User: The target is a bacterial quercetin dioxygenase-like cupin family protein.

Target sequence: MIIHPAGSRPSGTGPAEYFTGTVRMDPLITAPAPARLRGVTVTFEAGARTAWHTHPLGQTLIVTSGTGLVQREGGVVETVRPGDTVFFEPDERHWHGASATVAMTHIALQEELDGSAVTWLEHVTDAEYSA

Starting minibinder: QPMEDLNPKERRRRELTDAAADFMRMVGGSNFLRIFRKRQARAGNPNAATLTKADYLRATYREAEELVDELLASQ

Predicted structure:
């Protein structure tokens, strides 16, 4: 049994290459081999969001606070709230972030495949974000 | 350099640094080298286009060390 006390590991800042606005990332789980599970808690300031991206084995979000926005390629922007679970399918292009007025925190769970759990694409424009 | 030669404080620093580096690399994704080169070019590195995976791994590890040293200093 391994316990990681809250605050015992460093927070990261979401890099501008992959995020718009202010984003904090907190380690949640890196499962020991041969498990592939990778988990992070992500906190978005209002207006902040990911770039478009894919996960080779999909991604699960669990919203824990605030008001979130999610969109898959070809879909509409949808609002998500605390307790909602979102599953993005393998290789589905998507983004997620906070609403324009309310910050959002979610857990993200994904699996590593061949040394990576994510492929980053272009940033989400203000027009796409407000659509 | 081996973990067994480290005192408890040094061992904890190494463990946190290794974990932080792994976390940063996880965020980097499958196209990390392209992004690393762009970041270095934007920062004014004239050799950005020739940077390698090894250069990326070293830079990431250095960033992890700095982050961990700030964390431990605040405790």
């Amino acid at each position: 049994m391994i316990i990681h006390p809250a605050g015992s590991r460093p927070s990261g800042t979401g890099p501008a290459e992959y995020f718009t606005g202010t984003v904090r990332m907190d380690p949640l789980i890196t499962a020991p081999a041969p498990a592939r599970l990778r988990g992070v808690t992500v906190t978005f300031e209002a207006g902040a969001r990911t770039a478009w991206h894919t996960h080779p084995l999909g991604q699960t979000l669990i919203v824990t606070s605030g008001t979130g926005l999610v969109q898959r390629e070809g879909g509409v922007v949808e609002t998500v709230r605390p307790g909602d679970t979102v599953f993005f399918e393998p290789d589905e292009r998507h983004w997620h972030g906070a609403s324009a007025t309310v910050a959002m925190t979610h857990i993200a769970l994904q699996e590593e495949l061949d040394g990576s759990a994510v492929t980053w694409l272009e940033h989400v424009t203000d027009a796409e974000y407000s659509a | 350099q081996p973990m067994e030669d480290l005192n408890p404080k040094e061992r904890r620093r190494r463990e946190l640094t290794d974990a932080a580096a792994d976390f940063m690399r996880m965020v980097g994704g499958s196209n990390f080298l392209r992004i690393f080169r762009k970041r270095q070019a934007r920062a004014g590195n004239p050799n950005a286009a020739t940077l390698t995976k090894a250069d990326y791994l070293r830079a990431t590890y250095r960033e992890a060390e700095e982050l961990v040293d700030e964390l431990l200093a605040s405790q």

Expert: Every structure and effect on binding described here is computed, not measured.

User: What does the binder edit L71F do?

Expert: L71F is predicted to bind more weakly than the start. L71, in helix 3, rests against target R9 and P10. The variant has no reliable pose, so contacts cannot explain the loss. The start remains the incumbent, the best design so far.

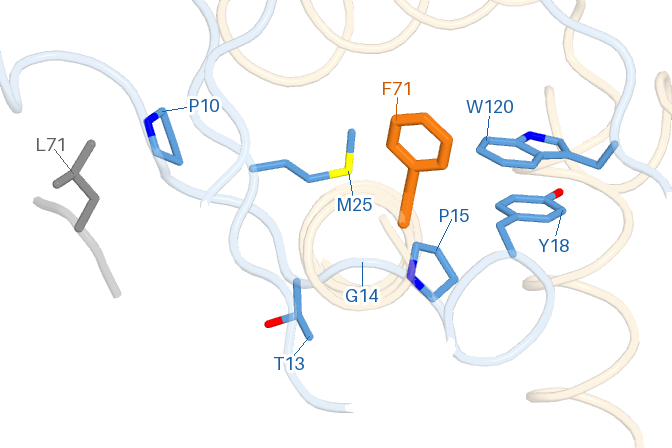
L71F is overlaid on the earlier pose near target P10 and P15, with the old side chain gray, the new one orange and target residues blue. Only one of the repeated predictions is pictured each time, with dashes for its possible hydrogen bonds; the text follows the consensus of the predictions, so the two can differ.

User: What about G28V/S30L?

Expert: The pair is much less likely to bind, by the model. Binder G28 makes a backbone hydrogen bond to target Y18, while loop residue S30 bonds with target S116, V118 and T119. Crowding or loss of the serine hydroxyl could hurt, but the variant's placement is uncertain and neither edit is isolated.

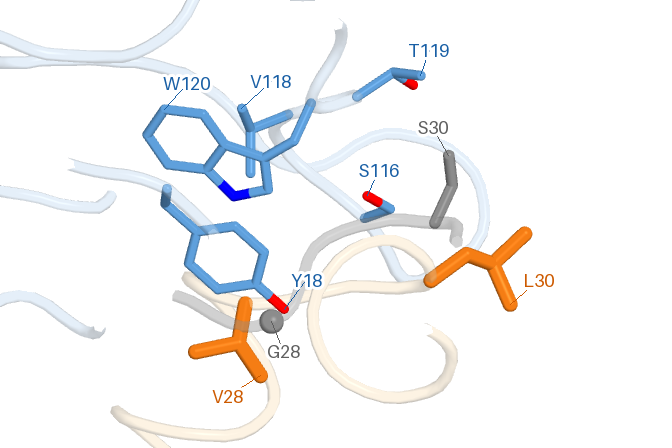
G28V/S30L is overlaid on the earlier pose beside target Y18, S116, V118 and T119.

User: And N31W?

Expert: N31W is predicted to destabilize the complex greatly. N31, in binder helix 2, hydrogen-bonds to the backbone of target W120. A bulky indole probably cannot replace that small amide, though there is no dependable pose to confirm this.

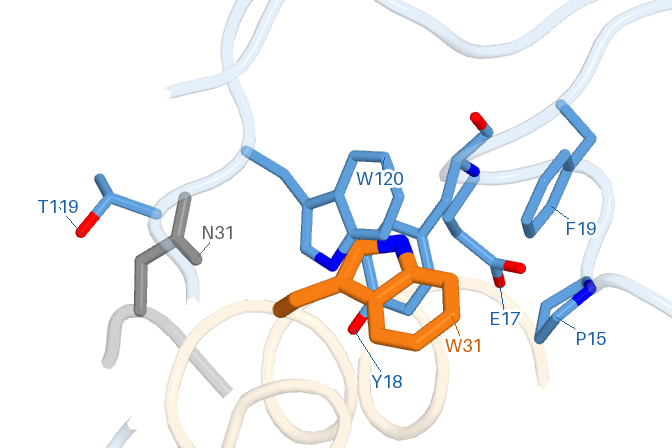
N31W is overlaid on the earlier pose near target Y18, T119 and W120.

User: How does L67F fare?

Expert: It is predicted to bind more weakly. L67, in binder helix 3, lies against target P10. Phenylalanine keeps the hydrophobic character, so shape may be the problem, but its position is unresolved.

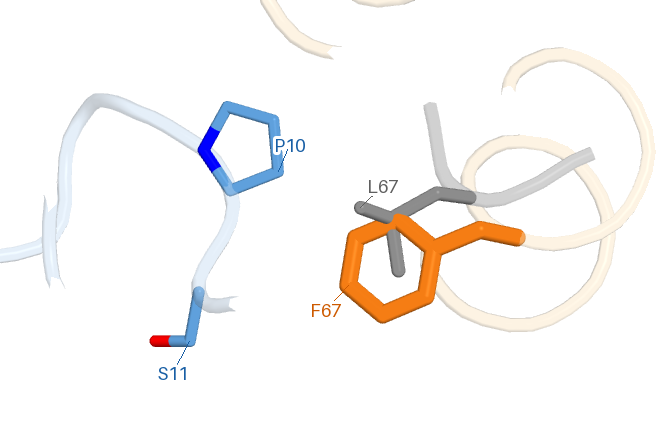
L67F is shown with target P10 and S11.

User: What happens with F23M/L71F?

Expert: This pair is predicted to bind more tightly and becomes the incumbent. In binder helix 1, F23 touches target M25, P27 and V40, whereas M23 keeps only P27. F71 adds target S8 to R9 and P10, while binder L16 gains target R9 and binder M26 gains target V40. Since L71F alone loses ground, F23M makes the difference here, perhaps because flexible methionine lets its neighbors settle.

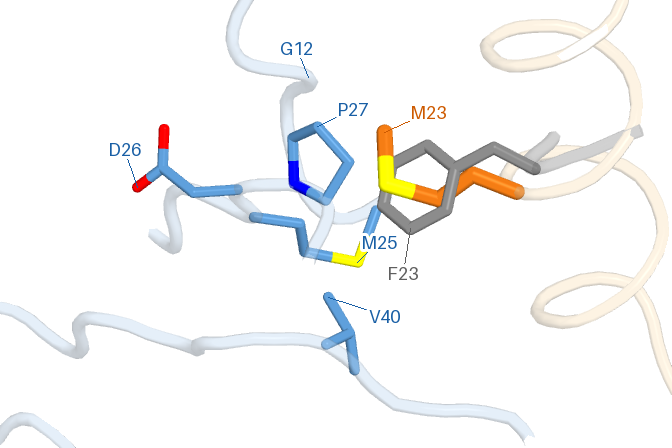
F23M is shown with target M25, P27 and V40.

User: What does A19E do on that background?

Expert: A19E is predicted to stabilize the complex and is carried forward. A19, in helix 1, has no consistent target contact, but glutamate lies along target R9 and forms a salt bridge with it. That charge pairing plausibly explains the gain. Binder M26 also trades target V40 for A117.

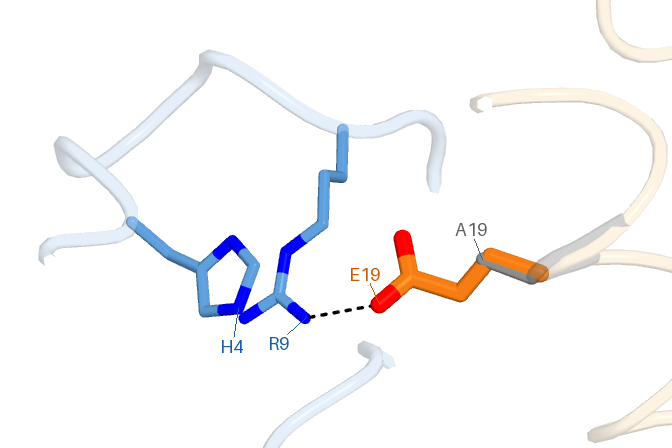
A19E is shown with target H4 and R9.

User: And E19D?

Expert: Predicted binding is essentially unchanged, so E19 stays. The shorter aspartate gives up packing against target R9 but keeps the salt bridge, suggesting that charge matters more than length.

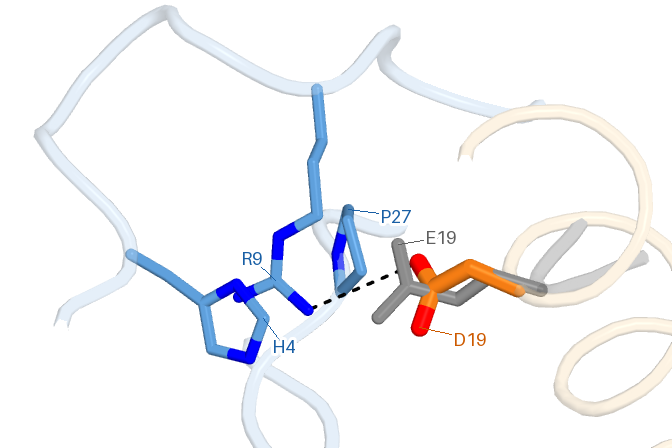
E19D is shown with target H4, R9 and P27.

User: How does M26F compare?

Expert: It is about as likely to bind, by the model, and the incumbent keeps M26. This helix 1 methionine contacts target R38 and A117. Phenylalanine retains both and adds Q110, so the site appears to accept a ring without rewarding it.

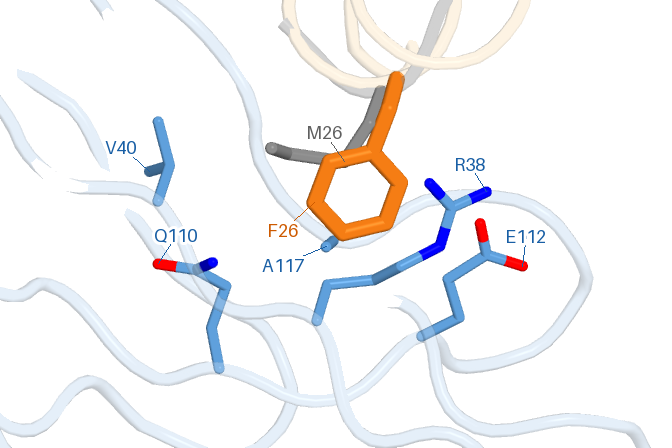
M26F is shown with target R38, Q110 and A117.

User: What about G28V alone?

Expert: G28V is predicted to bind far more weakly. Glycine's backbone hydrogen bond to target Y18 disappears, and valine only grazes target Y18, S116, V118 and W120. Binder M26 also loses target A117. The end of helix 1 may need a backbone shape or close approach that glycine allows most easily.

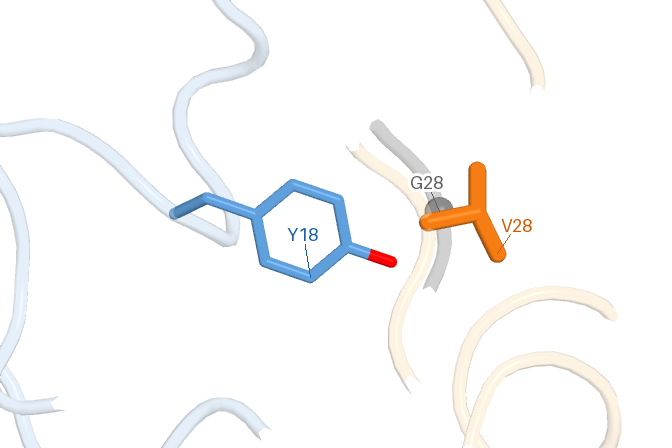
G28V is shown beside target Y18.

User: What does M26N/F71N do?

Expert: These edits are predicted to destabilize the complex severely. In the incumbent, M26 meets target R38 and A117, and F71 covers target S8, R9 and P10. Small polar amides probably replace that packing poorly, but no trustworthy pose emerges, and the blame cannot be divided.

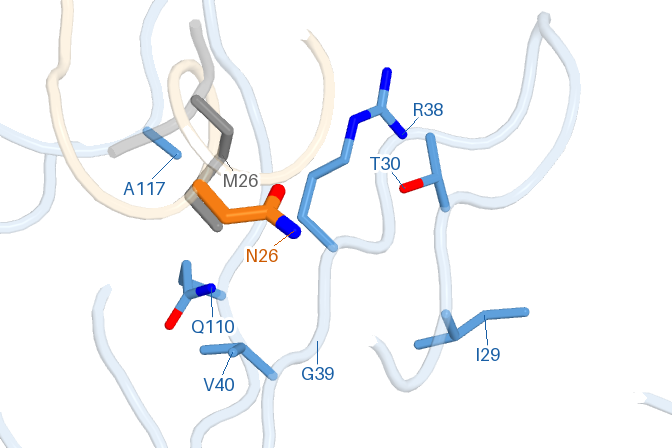
M26N is shown with target R38, V40 and A117.

User: And G28I?

Expert: By the model, G28I is less likely to bind. The backbone bond to target Y18 gives way to glancing contacts with target P15, Y18 and W120. Isoleucine costs less than the smaller valine, so bulk alone seems an insufficient explanation.

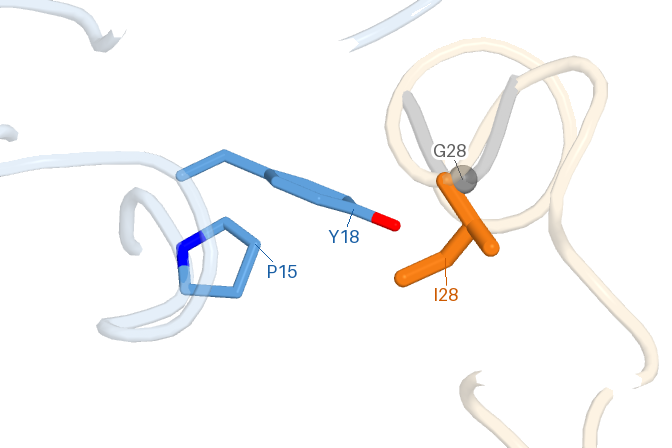
G28I is shown with target P15 and Y18.

User: How does L67E fare?

Expert: It is predicted to bind much more weakly. Leucine sits against target P10, whereas glutamate merely brushes P10, S11 and G12. A proline ring offers a carboxylate no charge partner, so lost hydrophobic packing is a likely cause.

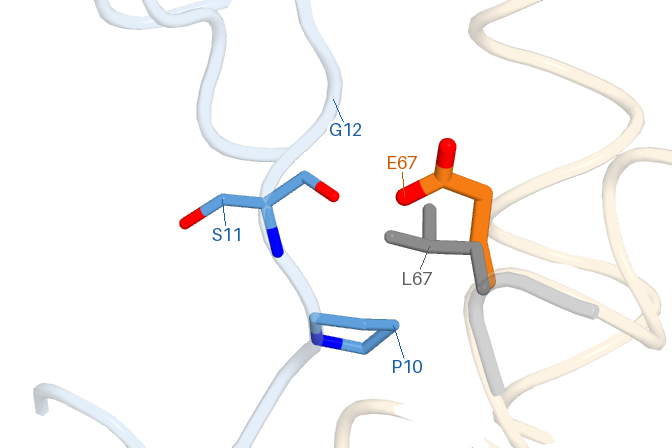
L67E is shown with target P10, S11 and G12.

User: What about G28I/I35V?

Expert: The combination is far less likely to bind, by the model. I28 leans on target Y18 without glycine's hydrogen bond. V35, in helix 2, touches target E17 and Y18 just as I35 does. Binder M23 gains target M25, D26 and V40, while binder M26 loses target A117. The drop exceeds that in the G28I trial, suggesting that I35V adds a cost here, though the contacts do not show why.

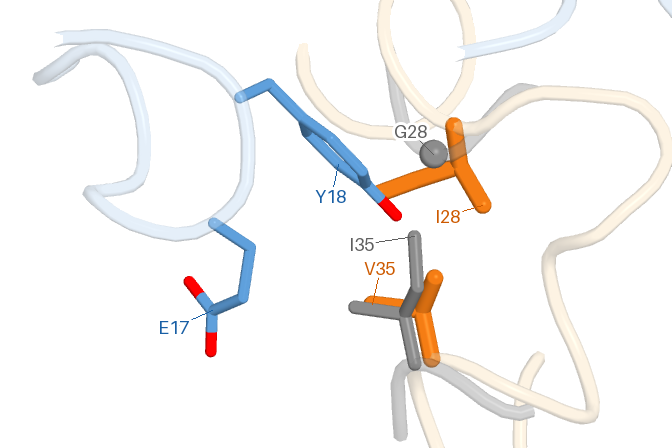
G28I/I35V is shown with target E17 and Y18.

User: What does F32G do?

Expert: F32G is predicted to bind more tightly and joins the incumbent. F32, in helix 2, has no persistent target contact, and glycine only skims target Y18. However, binder N31 now nestles against target Y18 and W120, so removing the ring may let this neighbor fit more closely. Binder G28 loses its bond to Y18, which suggests that this bond is not the whole reason glycine suits position 28.

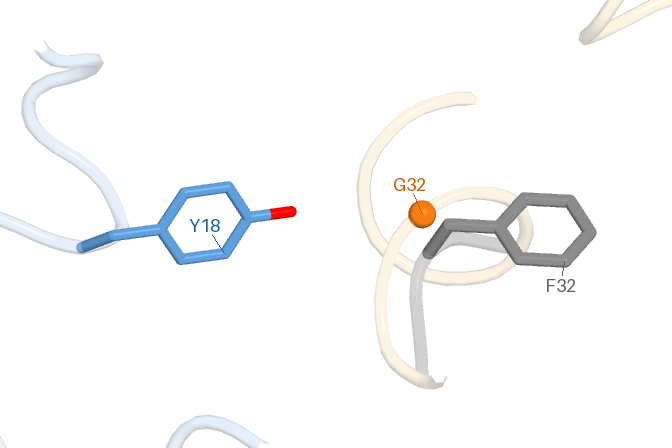
F32G is shown beside target Y18.

User: And G29Q?

Expert: G29Q is predicted to destabilize the complex markedly. This loop glycine has only faint contact with target S116 and V118. Glutamine presses against S116 and hydrogen-bonds to the backbone of target G115, but binder S30 loses its backbone bonds to S116 and V118. The new contacts seem to displace more valuable ones.

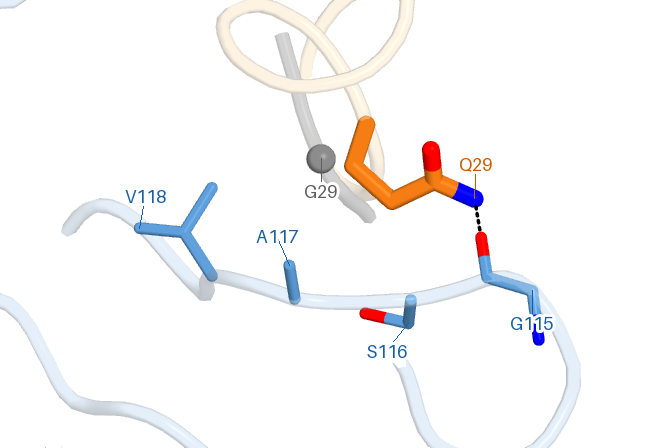
G29Q is shown with target G115, S116 and V118.

User: How does G28Y compare?

Expert: It is predicted to bind more weakly. The incumbent's G28 scarcely meets target Y18 and W120. Tyrosine reaches target P15, but binder V27 loses target Y18, binder D22 loses its salt bridge to target R38, and binder M26 shifts from target A117 to V40. Accommodating the ring apparently disturbs helix 1.

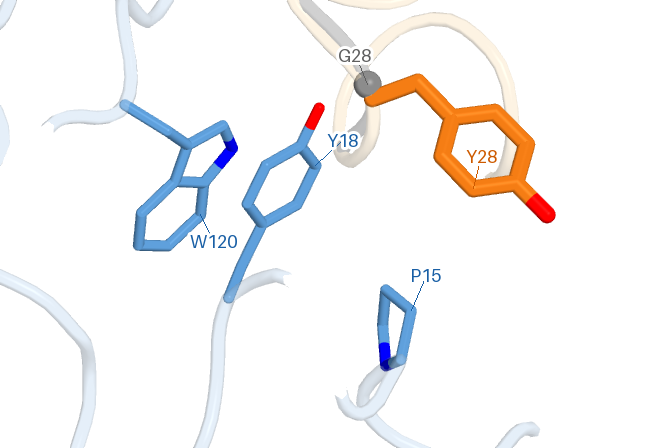
G28Y is shown with target P15, Y18 and W120.

User: What happens with N31Y/G32V?

Expert: The model makes this pair much less likely to bind. Y31 rests on target T119, giving up asparagine's packing against target Y18 and W120 and its bond to the W120 backbone. V32, like glycine, hardly touches Y18. The salt bridges from binder E19 and D22 to target R9 and R38 also vanish, hinting at a wider shift that cannot be assigned to either edit alone.

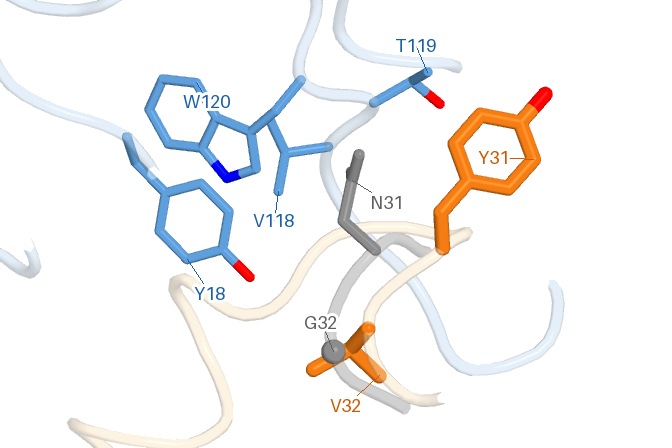
N31Y/G32V is shown with target Y18, T119 and W120.

User: Which design ranks highest overall?

Expert: The design carrying A19E/F23M/F32G/L71F does. It is predicted to bind far more tightly than the start, with a confidently modelled interface.

Final sequence: QPMEDLNPKERRRRELTDEAADMMRMVGGSNGLRIFRKRQARAGNPNAATLTKADYLRATYREAEELVDEFLASQ

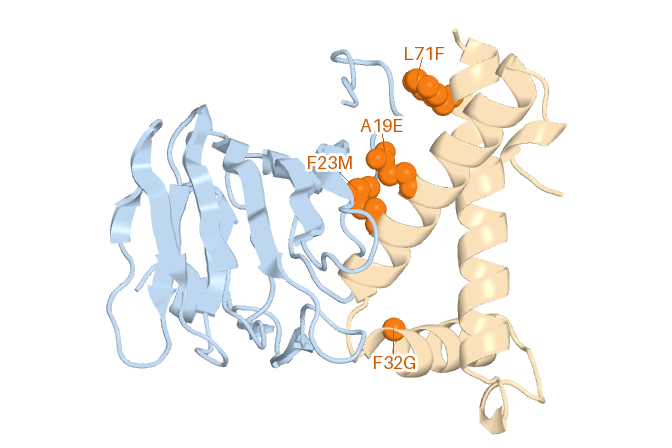
The whole final complex shows the target in pale blue and the binder in pale orange, with side chains that differ from the start as orange spheres.

User: What does this target want from a binder?

Expert: The predictions favor charge pairs around hydrophobic packing. Binder position 19 suits either acidic side chain, facing target R9, while binder D22 and R39 pair with target R38 and E17. Methionine is preferred to phenylalanine at 23, against target P27, at least alongside F71, and either serves at 26. Binder V27 and I35 pack around target Y18, and binder L67 and F71 cover target P10.

They also favor a compact turn between the binder's first two helices: glycine at 28, 29 and 32, with small polar S30 and N31 hydrogen-bonding to the target stretch from S116 to W120. They argue against side chains at 28 or 29, aromatics at 31, phenylalanine or glutamate at 67, and asparagines at both 26 and 71. An added contact is not expected to help if it disrupts the bonds its neighbors make.